# Tuning a minibinder against a family 108 glycoside hydrolase

The target, a glycoside hydrolase family 108 protein from Gammaproteobacteria: MELFDFALALVLEHEGGYVNDPADPGGETYLGISARAHPDAWSNGRPSHEQVRSIYLNEYWLAADCSKLQPCVAVFLFDTAVNMGVRQAVQLLQRALRVKDDGIMGPVTRAAANKADPAHILPSFASERLAHYAALAGWQRFGRGWSTRTVKTAMASAKIEAEVAA

The starting design, a 71-residue minibinder: VLVEVFEFPVKLLIKEGGYELAEAFADDFKERYQDRIKKESPKSYKKFEKKYKKFKKKVKKKIKKFKKKKK

Backbone model:
């Protein structure tokens, strides 16, 4: 089983099923895939699970270069990218690694991410993610939900590292 | 605001049994953000330091108890 499928299952737990919230500018959403962002995926009704998987693989997992990263970093980075976009997620990782935070997954960032001790990089990445949320206008309304997702994902990421080491 | 960002995740990690992650997060958060909290106000910094020390004691106690249960 590929690490991506594990990471996708985690993300989908947080994205929910079908939602059509009039207050949501994205419109209809299924498994986190909105009709506004992906009109072609909605052209025949709800996206198939294969379309959902393909979108997450190509637009997030591969775009963030997660396949080249150690498992705990890959899983946490992927979830962060789904939540706030690939460039912002890479910037937060770079801040956690204390390398140049240009938002570009280059060789320096990959090397630092793969060299990092999972026991230290996961809390650091979570800290940067939470500080980012605290600066957003929606913090008072959404901050507990964002924080819960961050914590749950960090715990799941740490657990996958323990399973791999065993 | 940053004091709130610290408190909820630590409490949730402790509640879910993630004691080692809670300790690492608390230490990392303090190291990265204590100066920003001080810039918010001296009152915020005092509040943060009190909460940090309280959580560190609680987490260390939980880690020690957990290790006693292991063979």
């Amino acid at each position: 089983m590929e690490l991506f499928d594990f990471a996708l299952a985690l993300v989908l737990e947080h994205e929910g099923g079908y939602v059509n919230d009039p207050a949501d500018p994205g419109g209809e959403t299924y498994l986190g895939i909105s009709a506004r962002a992906h009109p072609d995926a909605w052209s025949n009704g709800r996206p198939s699970h294969e379309q959902v998987r393909s979108i997450y693989l190509n637009e997030y997992w591969l775009a963030a270069d997660c396949s080249k990263l150690q498992p705990c970093v890959a899983v946490f980075l992927f979830d962060t990218a789904v939540n706030m976009g690939v460039r912002q997620a890479v910037q937060l990782l770079q801040r956690a690694l204390r390398v140049k935070d240009d938002g570009i997954m280059g060789p320096v960032t990959r090397a630092a991410a793969n060299k990092a001790d999972p026991a230290h990089i996961l809390p650091s990445f979570a800290s940067e993610r939470l500080a980012h949320y605290a600066a957003l206008a929606g913090w008072q309304r959404f901050g507990r939900g964002w924080s819960t997702r961050t914590v749950k994902t960090a715990m799941a990421s740490a657990k996958i590292e323990a399973e791999v080491a065993a | 605001v940053l004091v709130e960002v610290f408190e909820f995740p630590v409490k949730l990690l402790i509640k879910e049994g993630g004691y080692e992650l809670a300790e690492a997060f608390a230490d990392d958060f303090k190291e990265r953000y204590q100066d920003r909290i001080k810039k918010e106000s001296p009152k915020s910094y005092k509040k943060f330091e009190k909460k940090y020390k309280k959580f560190k004691k609680k987490v260390k106690k939980k880690i020690k108890k957990f290790k006693k249960k292991k063979k």

The site is mostly helical. It combines nonpolar target residues, including Leu130, Trp139, Val151 and Met155, with polar ones such as Arg98, Ser124, Ser127, Glu128 and Lys152. The binder meets it with the first two of its three helices. Below, residues numbered up to 71 are the binder's, and higher numbers are the target's.

Every structure and every verdict on binding here comes from computation rather than measurement. Each mutant is compared with its parent, the best design so far.

## 1. V5L

Problem: What does V5L, a longer side chain in the first helix, do?

Solution: Predicted binding is weaker. Val5 rests against the target's Leu130, Ala134 and Trp139, whereas the leucine mutant cannot be placed with confidence. Crowding is plausible, but there are no reliable new contacts to confirm it. Valine stays.

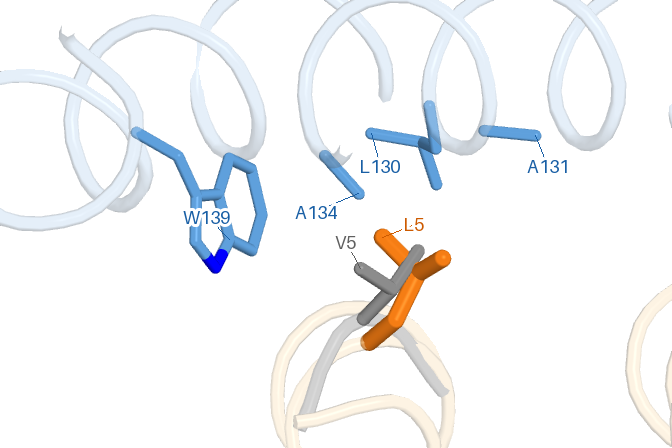
V5L beside target Leu130, Ala134 and Trp139, with the old side chain gray, the new one orange and target residues blue. The close-ups each come from a single predicted structure, whose polar contacts are dashed; the text counts only contacts that most of the models share.

## 2. L21M+D28T

Problem: How does the second helix take L21M+D28T?

Solution: Predicted binding is about the same, so the parent stands. Met21 keeps leucine's contacts with target Ala154 and Met155 and trades Pro123 for Leu122. Thr28 still touches Ser124 but lacks aspartate's hydrogen bonds to Ser124 and Ser127. The binder's Arg32 also loses its hold on Ala96 and its hydrogen bond to Ser124. These losses may be cheap, or methionine may offset them.

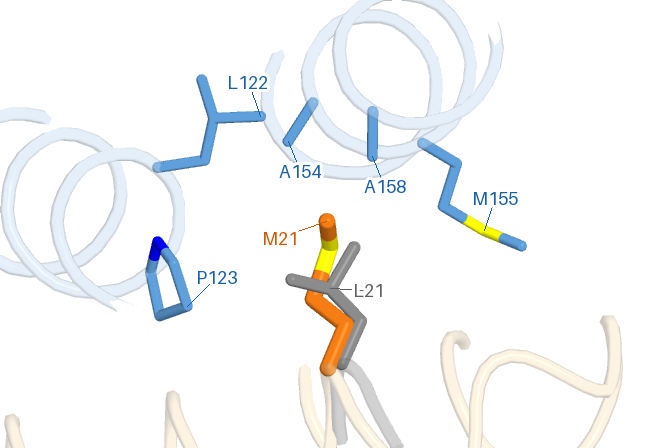
L21M with target Leu122, Pro123, Ala154 and Met155.

## 3. L13F+Y33F

Problem: What follows from L13F+Y33F, a new phenylalanine in each interface helix?

Solution: The pair is predicted to strengthen binding and is carried forward. Phe13 retains leucine's contacts with target Val151 and Met155 and reaches Ala154, which the binder's Leu21 releases. Without tyrosine's hydroxyl, Phe33 cannot hydrogen-bond to Glu128, but it now lies against that residue as well as Ser127 and Ala131. The binder's Arg32 also settles against Glu128. Closer packing may outweigh the lost bond, though this mutant cannot separate the substitutions.

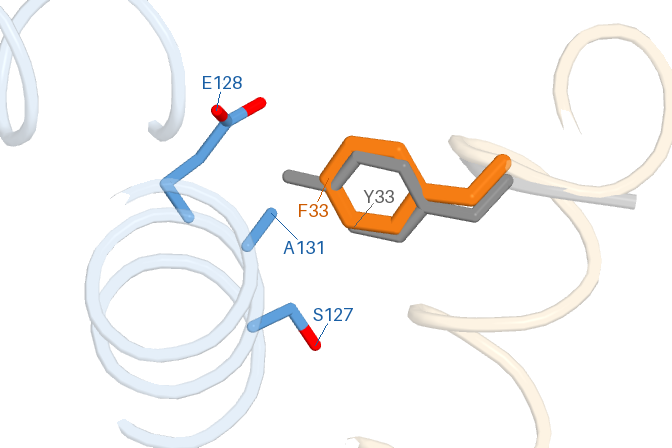
Y33F with target Ser127, Glu128 and Ala131.

## 4. E4W+L21F+A24M

Problem: How does E4W+L21F+A24M, which enlarges side chains on both interface helices, fare?

Solution: It is computed to be unfavorable and is dropped. Glu4 only grazes target Trp139 and Gln140, while Trp4 lies across Trp139, Gly143 and Arg144. Phe21 exchanges Met155 for Leu122 and Ala154, and the binder's Phe13 loses Ala154. Met24 extends beyond Pro123 to Ala119 and His120. The added bulk may disturb the existing fit despite reaching more of the surface.

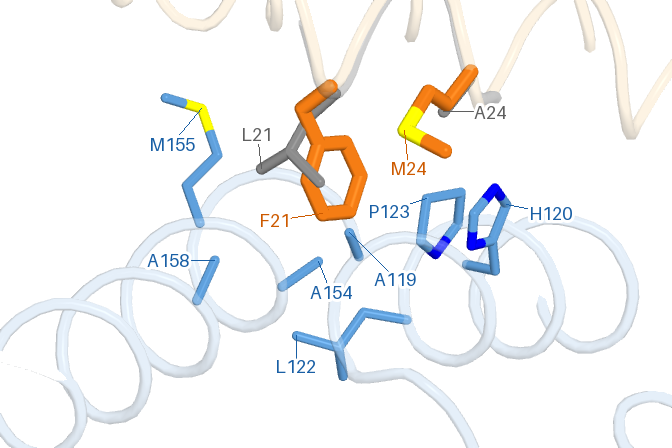
L21F+A24M with target Ala119, His120, Leu122, Pro123, Ala154 and Met155.

## 5. V1S

Problem: What happens when V1S makes the binder's first residue small and polar?

Solution: Predicted binding is stronger, and this mutant becomes the parent. Val1 sits against target Ala134 and Trp139, but Ser1 merely brushes Ala134. Reduced contact does not itself explain the gain. Perhaps serine better suits a chain end open to water.

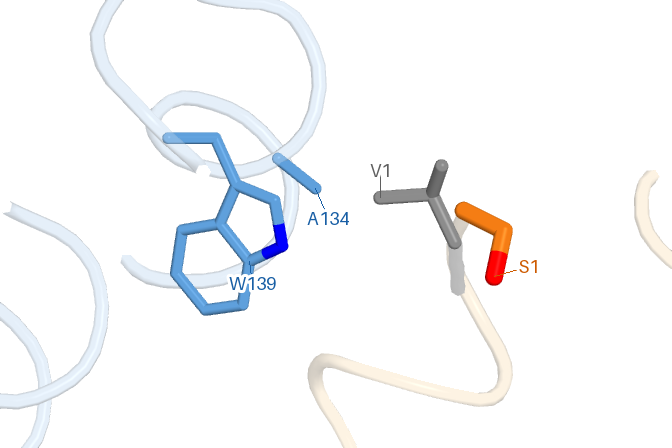
V1S with target Ala134 and Trp139.

## 6. P9A+L12E+K39A

Problem: What is the effect of P9A+L12E+K39A, spread over the first and second helices?

Solution: The combination is computed to be favorable, and all three are kept. Pro9 leans on target Leu130, while Ala9 only skims Leu130 and Val151. Glu12 keeps leucine's contact with Val151 but loses Thr148, and the binder's Leu21 regains Ala154. Position 39 has no lasting contact either way. Alanine generally suits a helix better than proline, so a steadier first helix is one possible cause.

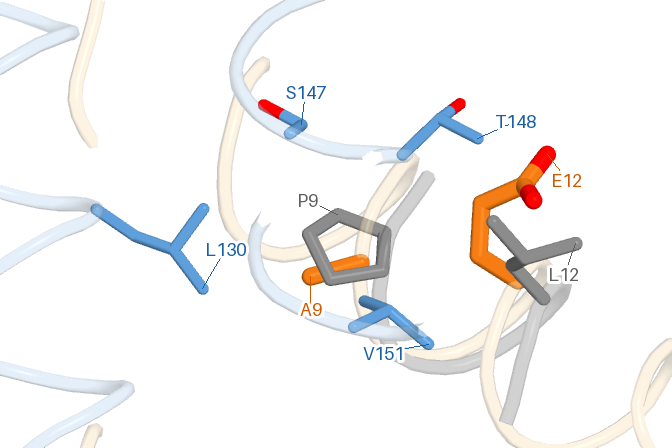
P9A+L12E with target Leu130, Ser147, Thr148 and Val151.

## 7. F8L+K71Q

Problem: What does F8L+K71Q, in the first helix and at the binder's tail, change?

Solution: Predicted binding holds level, and neither substitution is kept. Phe8 lies along target Arg144 and Ser147, whereas Leu8 meets Trp139 instead, and the binder's Glu12 picks up Thr148. Position 71 has no steady partner before or after. The new packing may make up for the old.

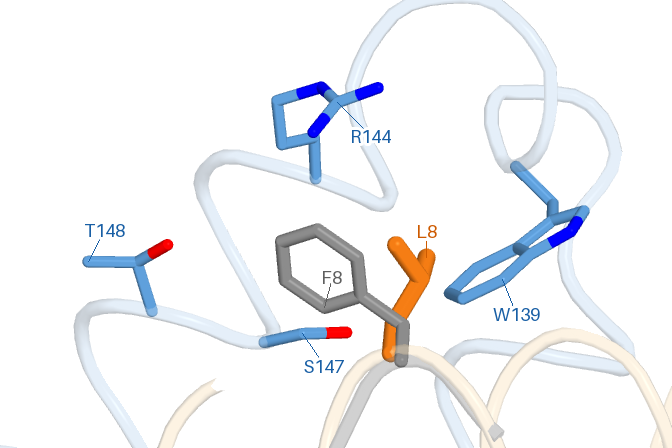
F8L with target Trp139, Arg144, Ser147 and Thr148.

## 8. F8W+A24V+R32N

Problem: How do the interface helices respond to F8W+A24V+R32N?

Solution: Predicted binding is far weaker, so the parent remains. Trp8 keeps phenylalanine's partners, and Val24 adds target His120 to Pro123. The big change is at Arg32, which hydrogen-bonds to Ser124 and the backbone of Arg95 and Ala96 while forming a salt bridge with Glu128. The short, neutral Asn32 manages only a hydrogen bond to Arg98.

The binder's Glu31 also loses its salt bridge to Arg98, and Phe13 and Leu21 leave Ala154. Losing the arginine network is a likely cause, although the other substitutions may contribute.

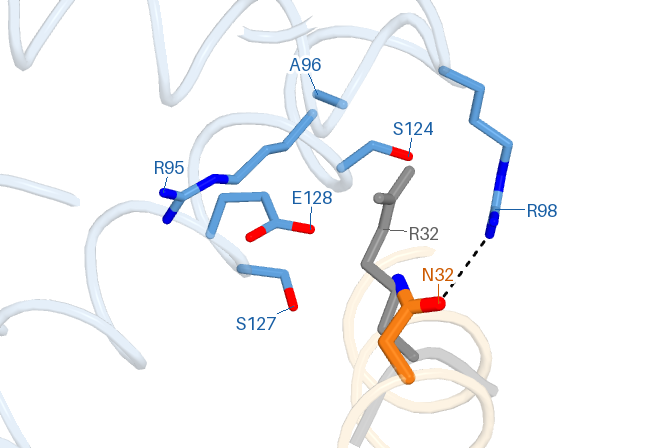
R32N with target Arg95, Ala96, Arg98, Ser124 and Glu128.

## 9. R32Q

Problem: What does R32Q, a longer amide than asparagine, do on its own?

Solution: It is predicted to weaken binding, and arginine stays. Gln32 hydrogen-bonds to target Ser124 and touches Glu128, but the salt bridge and the backbone bonds to Arg95 and Ala96 are gone. The binder's Asp28 also loses its bond to Ser124, and Phe13 slips off Ala154. This isolates position 32 and suggests that the site favors arginine's reach and positive charge, which neither amide supplies.

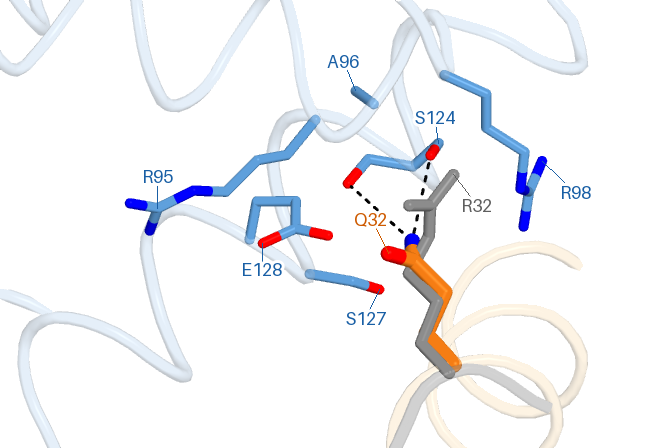
R32Q with target Arg95, Ala96, Ser124 and Glu128.

## 10. S41N+F66L

Problem: What comes of S41N+F66L, in a binder loop and the third helix?

Solution: The pair is computed to be neutral and is left behind. Neither position keeps steady contact with the target in either design, which fits the outcome.

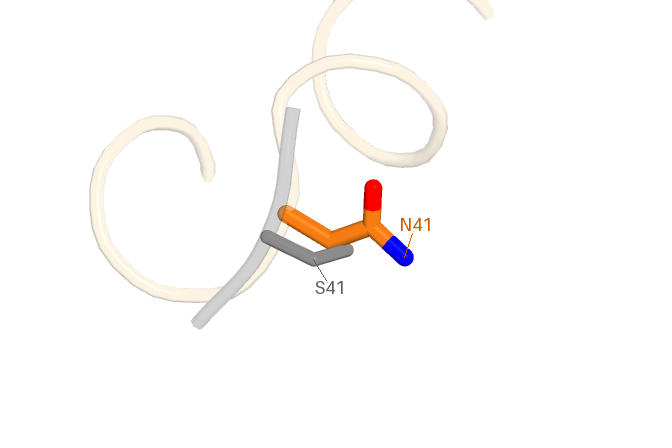
S41N, with no target residue near enough to draw.

## 11. F13L+S44A

Problem: How does F13L+S44A, restoring the original leucine and altering the third helix, compare?

Solution: Predicted binding is essentially unchanged, so the parent keeps Phe13 and Ser44. Leu13 holds target Val151 and Met155 but gives up Ala154, and position 44 has no steady partner. The ring therefore seems dispensable. That points to Y33F as the source of the gain in mutant 3, although the surrounding sequence now differs.

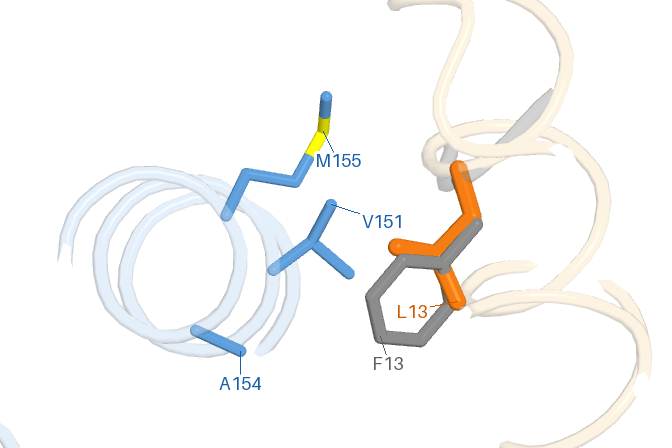
F13L with target Val151, Ala154 and Met155.

## 12. E4Q

Problem: What happens when E4Q removes a negative charge from the first helix?

Solution: There is little change in predicted binding, and Glu4 stays. In this parent, glutamate hydrogen-bonds to target Trp139, and glutamine does the same, while the binder's Glu12 gains contact with Thr148. Both side chains can accept a hydrogen bond, so the charge appears unnecessary.

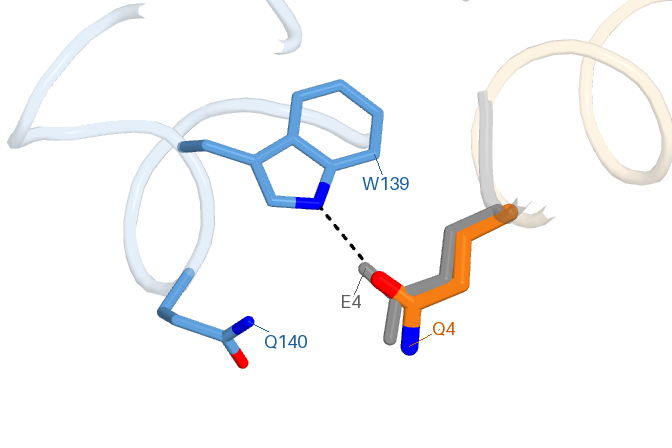
E4Q with target Trp139 and Gln140.

## 13. F13Y+D28S+E31D

Problem: Where does F13Y+D28S+E31D lead, adding a hydroxyl in the first helix and shortening side chains in the second?

Solution: The set is computed to be unfavorable and is discarded. Tyr13 keeps phenylalanine's partners, and Asp31 preserves the salt bridge to target Arg98. Ser28 still bonds to Ser124 and touches Pro123, but loses Ser127. The binder's Arg32 loses Ala96 and its bond to Ser124.

Similar losses accompany a neutral result in mutant 2, so they are an incomplete explanation. Placing tyrosine's hydroxyl near a nonpolar patch may carry its own cost.

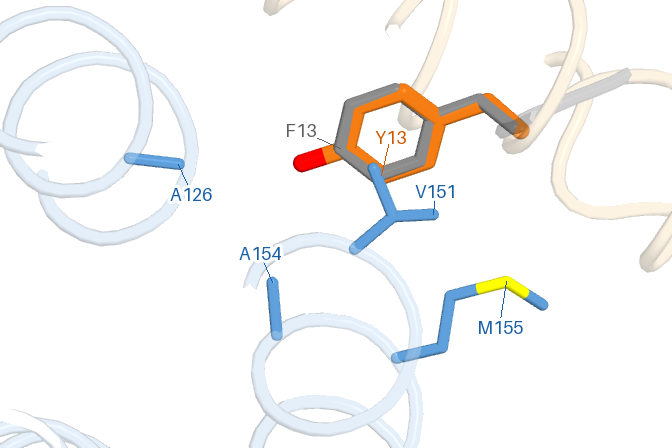
F13Y with target Ala126, Val151, Ala154 and Met155.

## 14. V5A+K58I

Problem: What does V5A+K58I, in the first and third helices, do?

Solution: Predicted binding is stronger, and both substitutions join the parent. Ala5 keeps target Trp139 but gives up valine's contacts with Leu130 and Ala134. The binder's Phe8 now reaches Trp139 and Gly143, and Glu12 meets Thr148, although Leu21 loses Ala154.

A smaller residue may let the first helix settle against the target, consistent with leucine's weaker predicted binding at position 5. Position 58 has no steady contact, but an indirect contribution cannot be excluded.

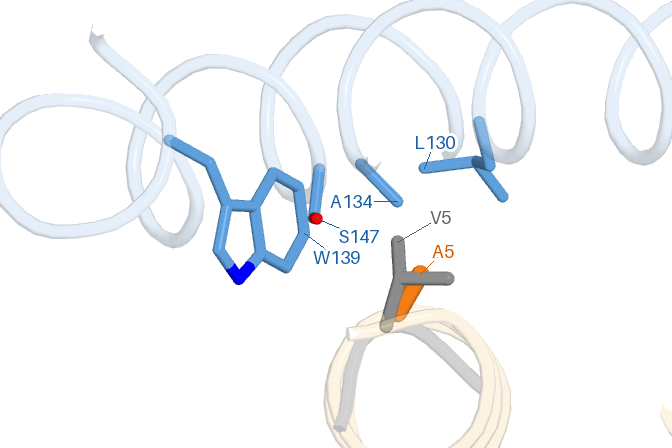
V5A with target Leu130, Ala134, Trp139 and Ser147.

## 15. R36K

Problem: Does R36K, swapping positive side chains in the second helix, matter?

Solution: It is predicted to leave binding much as it is, and the parent is retained. Unlike Arg32, neither Arg36 nor Lys36 engages the target consistently.

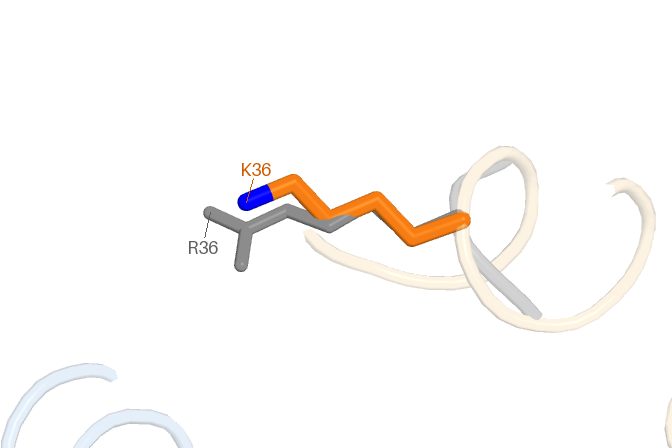
R36K, with no target residue close enough to show.

## 16. E12L+I63L

Problem: How does E12L+I63L, a reversion in the first helix with a swap in the third, fare?

Solution: Predicted binding is about equal, so neither is adopted. Leu12 touches target Thr148 and Val151 just as Glu12 does, and position 63 has no lasting contact. The carbon portion of either side chain may be enough, suggesting that L12E is not what drives the gain in mutant 6.

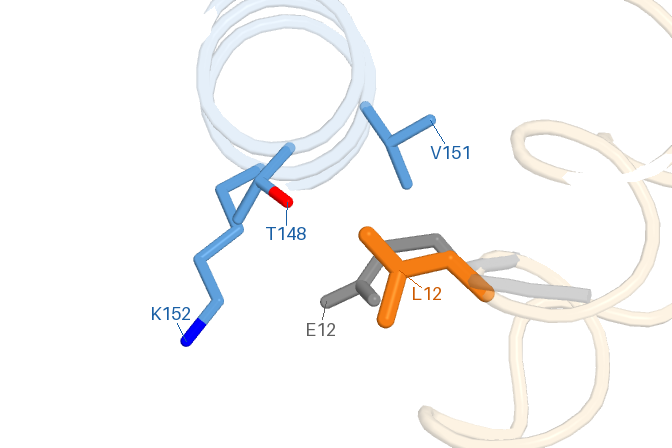
E12L with target Thr148, Val151 and Lys152.

## The resulting design

The best design overall is mutant 14: SLVEAFEFAVKEFIKEGGYELAEAFADDFKERFQDRIKAESPKSYKKFEKKYKKFKKIVKKKIKKFKKKKK

It carries V1S+V5A+P9A+L12E+L13F+Y33F+K39A+K58I. Its predicted binding is far stronger than the starting design's, and its interface is modelled with confidence.

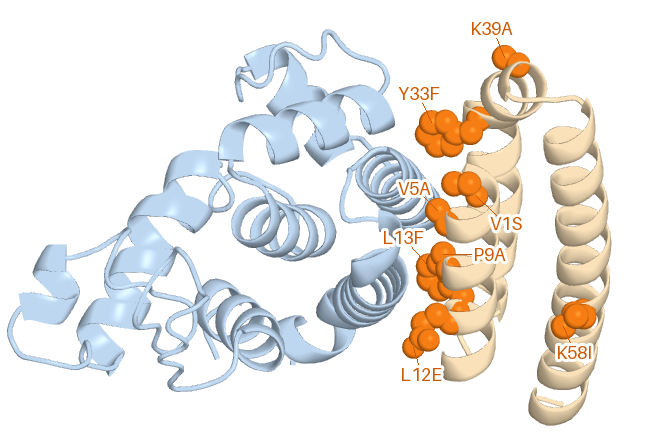
The final complex, with the target pale blue, the binder pale orange and side chains that differ from the start as orange spheres.

## What this target wants

On the binder's second helix, the predictions favor arginine at position 32, reaching the target's Glu128 and the backbone of Arg95 and Ala96. Around it, Asp28 bonds to Ser124 and Ser127, Glu31 pairs with Arg98, and phenylalanine appears preferable to tyrosine at 33.

Nonpolar residues at binder positions 13, 21 and 25 cover the target's Pro123, Leu130, Val151 and Met155, while Glu16 pairs with Lys152. The roles of Phe25 and Glu16 rest on modelled contacts alone. Leucine or phenylalanine serves at 8 and 13, glutamate or leucine at 12, and glutamate or glutamine at 4.

Near the target's Trp139 and Leu130, the predictions favor small residues: serine at 1 and, with less certain individual credit, alanine at 5 and 9. They disfavor leucine at 5, a neutral amide at 32, combined bulk at 4, 21 and 24, and tyrosine at 13 together with shorter residues at 28 and 31.